User: Two sequences to start from.
Target, a DUF3006 domain-containing protein from Eubacteriales: MQKTYTVIEIYEADFGCEERPEGQETMVGIRLKAEDGEEIHRQEADAELYAQNINEGDKVIFIEGRIEKQC
Starting binder, a nanobody: QVQLVESGGGLVQAGGSLRLSCAASGRTSSIYNMGWFRQAPGKEREFVAAIILSGGSTYYADSVKGRFTISRDNAKNTVYLQMNSLKPEDTAVYYCAADSYYNLGSTNEDLYAYWGQGTQVTVSS

Structure prediction before any mutation:
Amino acid sequence: MQKTYTVIEIYEADFGCEERPEGQETMVGIRLKAEDGEEIHRQEADAELYAQNINEGDKVIFIEGRIEKQC
Amino acid sequence: QVQLVESGGGLVQAGGSLRLSCAASGRTSSIYNMGWFRQAPGKEREFVAAIILSGGSTYYADSVKGRFTISRDNAKNTVYLQMNSLKPEDTAVYYCAADSYYNLGSTNEDLYAYWGQGTQVTVSS
Repeated sequence: MQKTYTVIEIYEADFGCEERPEGQETMVGIRLKAEDGEEIHRQEADAELYAQNINEGDKVIFIEGRIEKQC
Repeated sequence: QVQLVESGGGLVQAGGSLRLSCAASGRTSSIYNMGWFRQAPGKEREFVAAIILSGGSTYYADSVKGRFTISRDNAKNTVYLQMNSLKPEDTAVYYCAADSYYNLGSTNEDLYAYWGQGTQVTVSS
């Protein structure tokens, strides 16, 4: 059974002042918290979060490294 | 795409040592985390150890702390698991795993996108 995380914060990934390399997806930072107190910071593709309508407060799981919104 | 190949498994007497290797190839510049999981016969796969490649931070399952050491080769995309003081309950297929996304301190296997084929470790009493 996959572990459920709550999205606590979605924030700009810090690349300093450097431009994103050509062809690379825009990445954002995401802070997640599980019921057991585990807290994770990950980078996720902004397009993926948008496509699934994943926002702060939502519940998510991971399947083979891929984030999925829980209904 | 990233490919992971484990090596170093085998048969060893209780109290002995083995060193596992996991070599990553392909688009390895985007790998941020590498780790080891294991699955004993009839059991769920469980976390063993992980290393964050950028800072070298390491994490271990309680059952292996003090006996196993994860490390990396800075010149290669290779991580090692040094297993000392082996016990029969360490018998399992050991899998290397890697993630192209930055993860701080997670032992959850569902976060890992890439997996090796596994290498058998058998510890006889």
Where does the one sit on the other?

Advisor: Mostly through the nanobody's CDR3 loop, which lies against target strands carrying Tyr5, Met27, Glu38 to Ala45 and Phe62, with the loop residues Glu64 and Gly65 at one edge. In the starting model, binder Asp99 forms a salt bridge with target Arg42, and binder Leu111 packs against Ile40, Arg42 and Phe62. Numbers run sequentially along each chain, not in an antibody scheme. Nothing here was measured in a laboratory: the structures and the effects on binding are all computational predictions.

User: Take the first candidate, Y102R/A113S. In the parent, Tyr102 in CDR3 packs on target Gln43, while Ala113, near the loop's end, only grazes Glu64 and Gly65. Does binding survive both edits intact?

Advisor: No, it is predicted to weaken, so the parent stays. Neither new side chain settles into a reliable position. Arginine brings positive charge close to the target's Arg42, which may be unfavourable, but the paired edits can't be told apart.

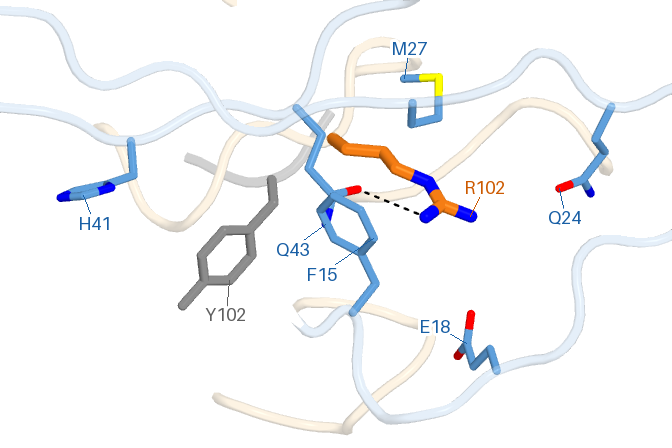
Close-up of Y102R, with the old side chain in gray, the new one in orange and target residues, including Gln43, His41 and Glu18, in blue. Only one of the repeated predictions is pictured each time, with dashes for its possible hydrogen bonds; the text goes by what most predictions agree on, which may be fewer bonds.

User: Next, S106A. Ser106 hydrogen-bonds to target Glu38 and packs on Ile40. How is the thermodynamic favourability of binding affected?

Advisor: It is predicted to be essentially unaffected, and the parent is kept. Ala106 makes no steady contact with the target. The lost hydrogen bond therefore seems to be worth little overall, perhaps because a polar serine gives up contact with water to make it.

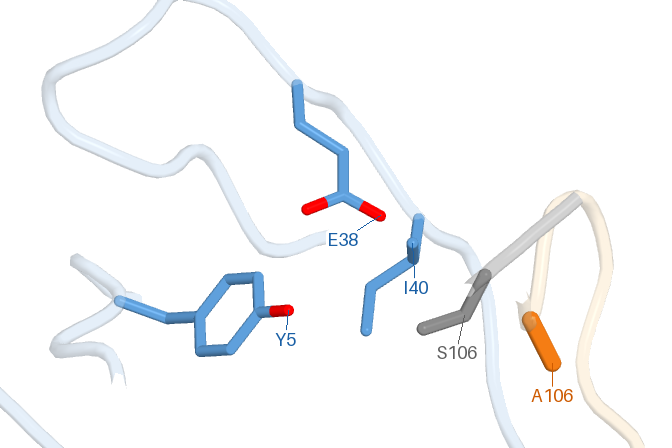
Close-up of S106A beside target residues Tyr5, Glu38 and Ile40.

User: Now D99E/D110K. Asp99 holds the salt bridge to target Arg42. Asp110 packs on Phe62, and its backbone hydrogen-bonds with the backbone of Gly65. Does this variant hold on to the target more tightly?

Advisor: Seemingly not; its grip is predicted to loosen, and the parent stands. Neither replacement has a dependable pose. Glutamate keeps the negative charge at 99 on a longer side chain, whereas lysine reverses the charge at 110. Either change could be responsible, since they were made together.

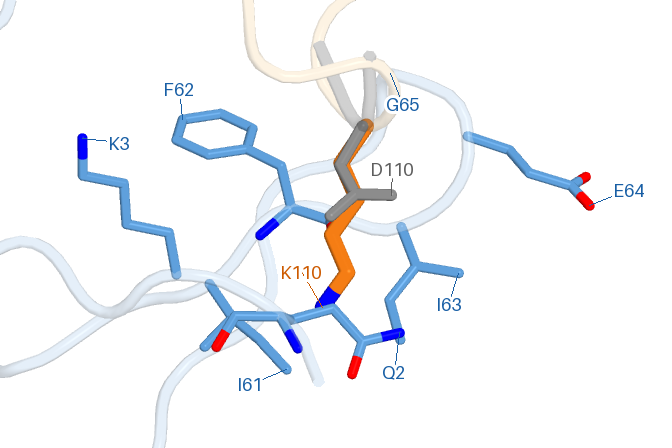
Close-up of D110K, laid onto the earlier design's pose, near target residues Lys3, Phe62, Glu64 and Gly65.

User: What about A113L, alone? Ala113 makes only marginal contact with target Glu64 and Gly65. Identify the impact on the binding strength of this binder.

Advisor: Predicted binding strength decreases, so this edit is not carried forward. The model gives Leu113 no trustworthy position. Leucine is much bulkier than alanine and offers nothing polar to neighbouring Glu64, so poor accommodation is a plausible reason.

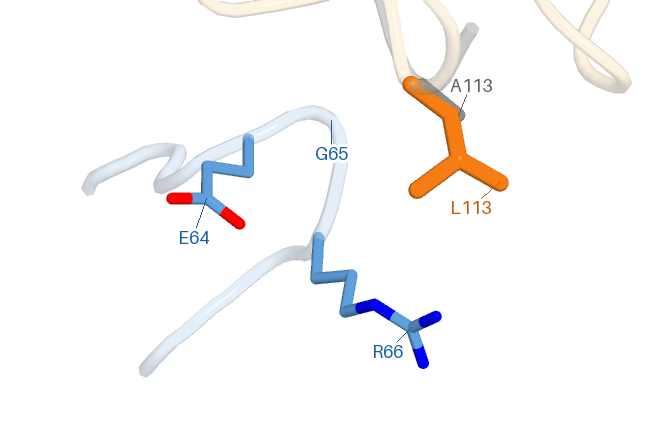
Close-up of A113L beside target residues Glu64, Gly65 and Arg66.

User: One position earlier, then: Y112L. Tyr112 also just brushes Glu64 and Gly65 on the target. Does the variant lose affinity?

Advisor: Yes, affinity is predicted to be lost, and the parent remains. Leu112 has no clear placement. Leucine is still hydrophobic but lacks tyrosine's aromatic ring and hydroxyl, so one of those may matter, even though the parent's contacts here are slight.

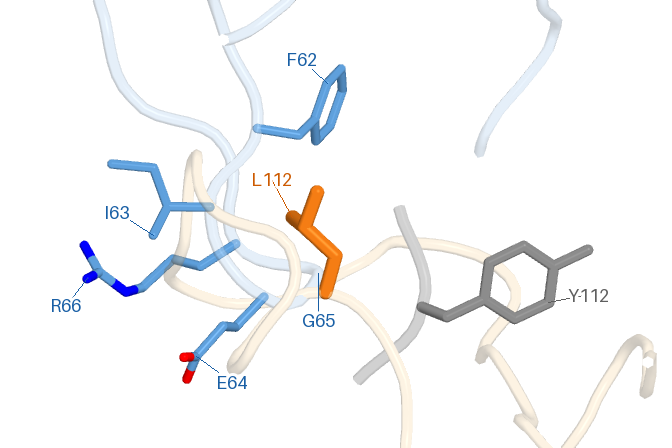
Close-up of Y112L, laid onto the earlier design's pose, near target residues Phe62, Glu64, Gly65 and Arg66.

User: Consider S106Y/D110S. Ser106 is the residue bonded to target Glu38 and resting on Ile40; Asp110 is the one against Phe62 with the backbone link to Gly65. Does binding survive this pair intact?

Advisor: No, the prediction is that it weakens, and the parent is unchanged. Both new side chains are left without a reliable pose. Tyrosine is far larger than serine, and serine at 110 removes a negative charge. The result doesn't say which of these does the harm.

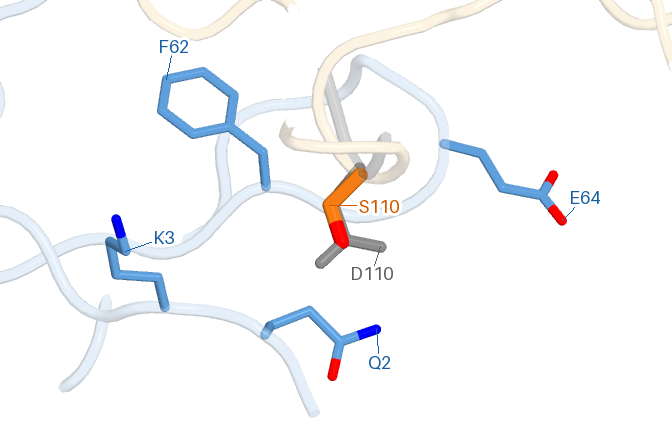
Close-up of D110S near target residues Gln2, Lys3, Phe62 and Glu64.

User: Back to Tyr112, which skims Glu64 and Gly65, now with Y112K. How is the thermodynamic favourability of binding affected?

Advisor: It is predicted to go down, so the parent stays. Lys112 isn't placed with any certainty. A positive charge near the target's Glu64 might have been expected to help, yet it doesn't rescue binding. Like leucine, lysine lacks the aromatic ring, which is the simplest shared explanation.

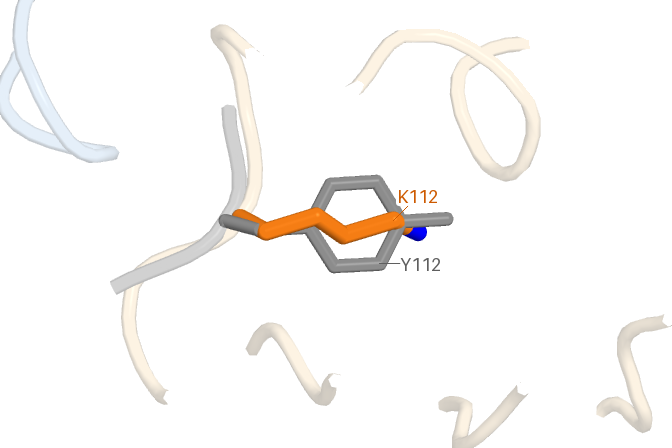
Close-up of Y112K, with no target residue close enough to be drawn.

User: Try N108D. Asn108 hydrogen-bonds to target Tyr5. Does the variant hold on to the target more tightly?

Advisor: Seemingly not; its grip is predicted to stay similar, and the parent is kept. Asp108 still hydrogen-bonds to Tyr5. Asparagine and aspartate are nearly the same size and both polar, which probably explains why the swap is tolerated.

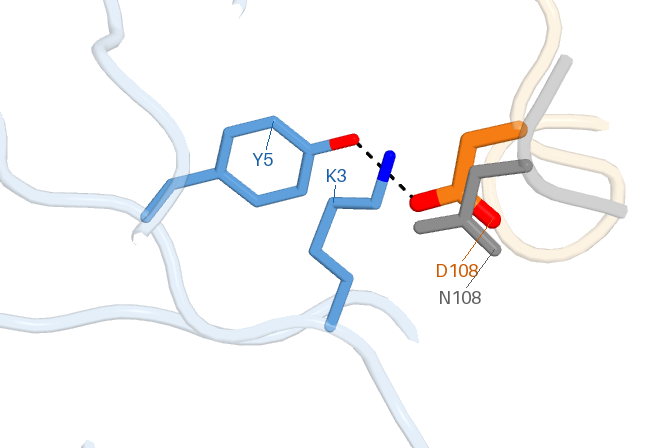
Close-up of N108D beside target residues Lys3 and Tyr5.

User: And Y102N? In the parent, Tyr102 packs on the target's Gln43. Identify the impact of this edit on binding strength.

Advisor: Binding strength is predicted to be about the same, so the parent holds its place. Asn102 packs on Gln43 and adds a hydrogen bond to it, while neighbouring Asn103 no longer packs on Arg42. A polar contact appears to stand in for the aromatic one, with gain and loss roughly balancing.

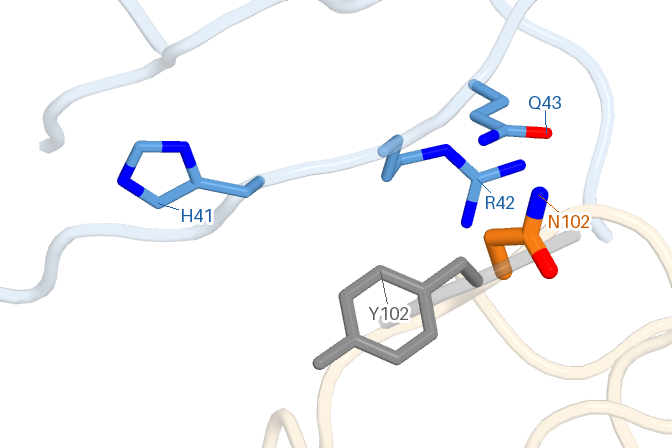
Close-up of Y102N near target residues His41, Arg42 and Gln43.

User: The next candidate is N103Q/S106A. Asn103 hydrogen-bonds to target Arg42 and packs on it; Ser106 has its bond to Glu38 and its packing on Ile40. Does this variant lose affinity for the target?

Advisor: No, it is predicted to gain affinity, and by a large margin. It becomes the new parent. Gln103 keeps both the hydrogen bond and the packing on Arg42, while Ala106 only lightly touches Glu38 and Ile40. Elsewhere, Tyr102 now packs on target Phe15, and Thr107 gains a hydrogen bond to Glu38. S106A alone was neutral, so the longer glutamine probably matters, either by itself or together with alanine. It has not been tried alone.

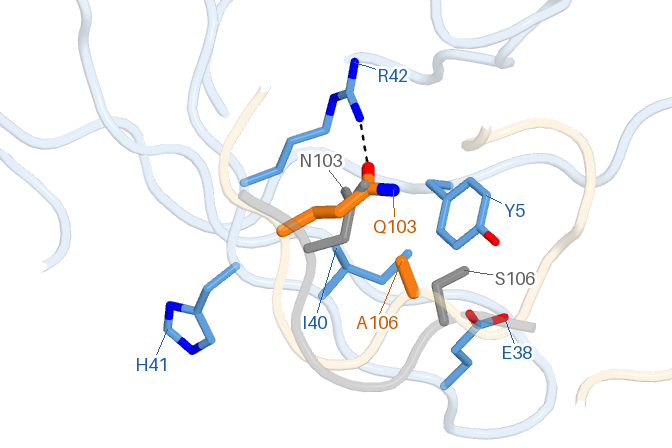
Close-up of N103Q and S106A beside target residues Tyr5, Glu38, Ile40, His41 and Arg42.

User: From that new parent, D99N/N108P. Asp99 still has its salt bridge with target Arg42, and Asn108 its hydrogen bond to Tyr5. Does binding survive intact?

Advisor: No, it is predicted to weaken greatly, and the parent stays. Neither residue finds a convincing pose. Asparagine lacks the charge needed for a salt bridge, and proline has no polar side chain to bond with Tyr5. Both losses are plausible causes, and they can't be separated.

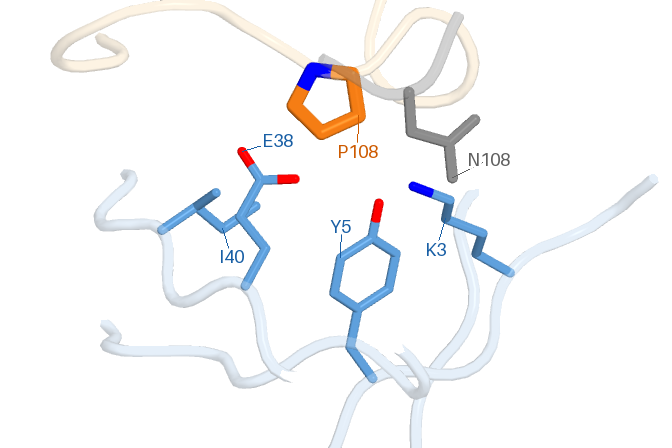
Close-up of N108P near target residues Lys3, Tyr5, Glu38 and Ile40.

User: Then D99F/L111P. Asp99 is the same salt-bridging residue, and Leu111 now packs on target Ile40 and Phe62. How is the thermodynamic favourability of binding affected?

Advisor: It is predicted to go down sharply, so the parent is retained. The new side chains have no well-defined positions. Phenylalanine can't pair with Arg42's charge, and proline is smaller than leucine and more rigid. Again, the pair shares the blame.

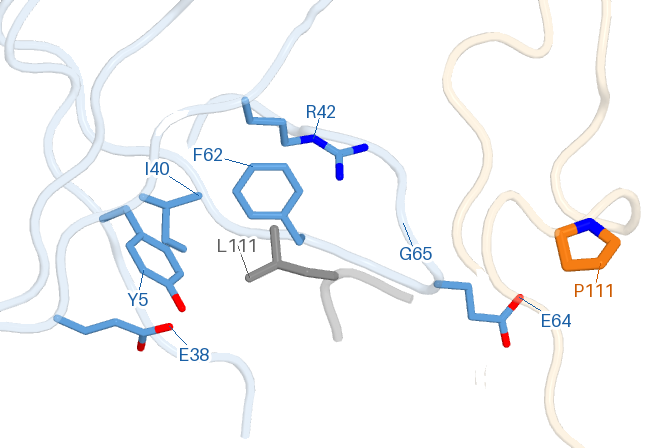
Close-up of L111P, laid onto the earlier design's pose, near target residues Tyr5, Ile40, Arg42 and Phe62.

User: Now Y101R. Tyr101 packs on Met27, Arg42 and Gln43 of the target. Does the variant hold on more tightly?

Advisor: Seemingly yes: binding is predicted to be better, and this becomes the parent. Arg101 keeps all three packing contacts and adds a salt bridge with target Glu44. Leu111 also begins to pack on Tyr5. The new arginine does sit near the like-charged Arg42, but the pairing with Glu44 probably outweighs that.

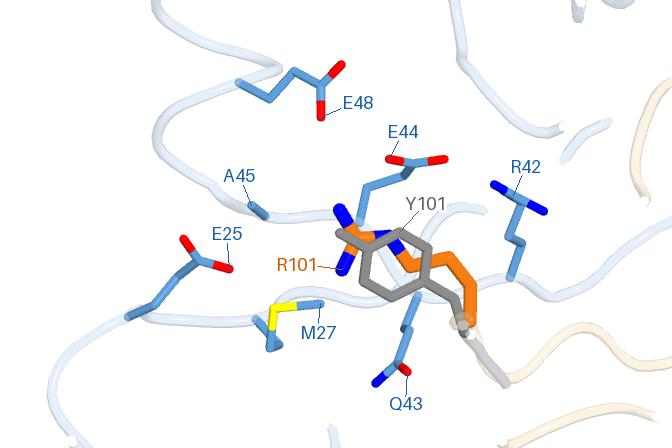
Close-up of Y101R beside target residues Met27, Arg42, Gln43 and Glu44.

User: With that in place, T107R. Thr107 hydrogen-bonds to target Glu38 through both its backbone and its side chain. Identify the impact on binding strength.

Advisor: Binding strength is predicted to be practically unaffected, so the parent stays. Arg107 keeps the backbone hydrogen bond to Glu38 but not the side-chain one. Arginine's positive charge near that glutamate may compensate, though no salt bridge is seen.

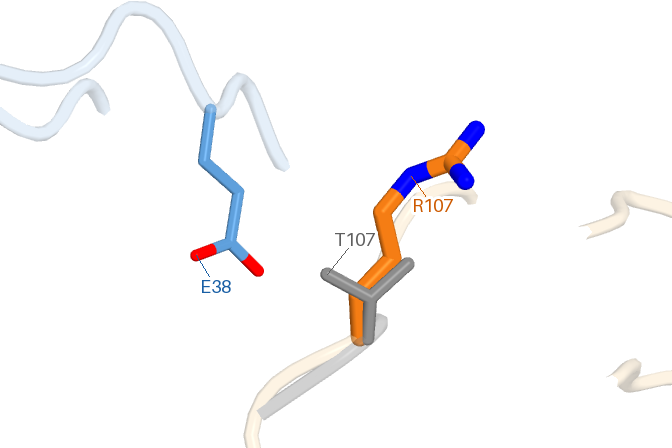
Close-up of T107R beside target residue Glu38.

User: Y112E returns to Tyr112, still only lightly in touch with target Glu64 and Gly65. Does this variant lose affinity?

Advisor: Yes, a large loss is predicted, and the parent is kept. Glu112 has no dependable pose. It lacks the aromatic ring, as leucine and lysine did, and also puts a negative charge near the target's Glu64, which may add repulsion.

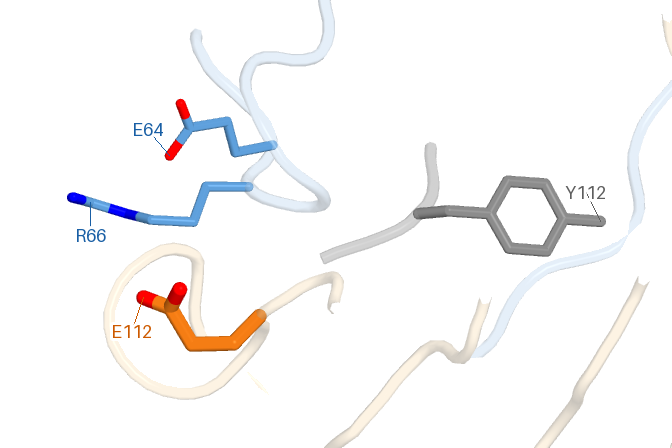
Close-up of Y112E, laid onto the earlier design's pose, near target residues Glu64 and Arg66.

User: Y32D moves to CDR1, where Tyr32 barely reaches target Glu18 and Gln43. Does binding survive this edit intact?

Advisor: Yes, and it is predicted to improve, so Y32D is carried forward. The contacts don't explain why. Asp32 has no steady contact with the target, Arg101 stops packing on Gln43, and a backbone hydrogen bond from Tyr102 to Gln43 disappears.

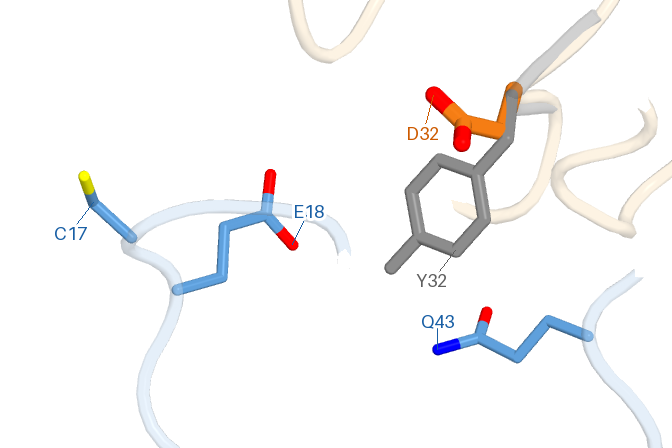
Close-up of Y32D near target residues Cys17, Glu18 and Gln43.

User: Which design is best overall, and what does it contain?

Advisor: The last parent, which carries Y32D/Y101R/N103Q/S106A and is predicted to bind far better than the start.
Final binder: QVQLVESGGGLVQAGGSLRLSCAASGRTSSIDNMGWFRQAPGKEREFVAAIILSGGSTYYADSVKGRFTISRDNAKNTVYLQMNSLKPEDTAVYYCAADSRYQLGATNEDLYAYWGQGTQVTVSS

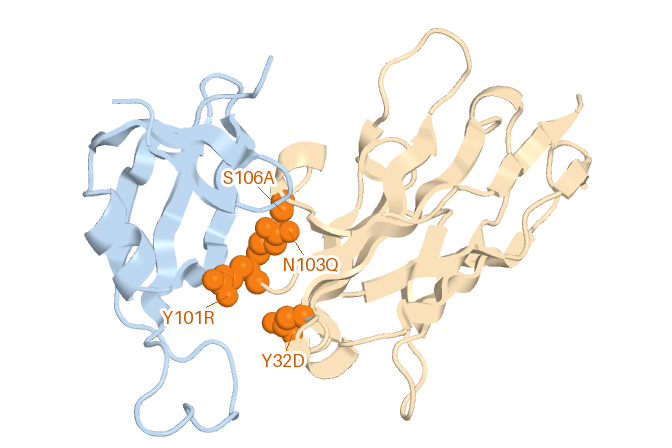
The whole final complex, with the target in pale blue, the binder in pale orange and the side chains that differ from the start as orange spheres.

User: So what does this target want from a binder?

Advisor: The predictions favor a CDR3 that matches the target's charges. Around Arg42, they favor an acid at 99 and glutamine at 103. Every replacement at 99 fared worse, though always alongside another edit. Arginine at 101 suits Glu44.

Next to Gln43, position 102 accepts tyrosine or asparagine; arginine did worse, but only in a pair. Near Glu38, alanine at 106 is acceptable, and 107 tolerates threonine or arginine. For Tyr5, keep a small polar residue at 108, either asparagine or aspartate.

Against Ile40 and Phe62, leucine at 111 supplies greasy packing, and aspartate at 110 is the safer choice. Their replacements were tested only in pairs, so that advice is tentative. Beside Glu64 and Gly65, keep tyrosine at 112, where leucine, lysine and glutamate each did worse alone, and keep 113 small, since leucine there was unfavourable.

Avoid proline at 108 or 111 unless it is tested by itself. Aspartate at 32 is favored too, but without a contact to explain it, that is a result to reuse cautiously rather than a rule.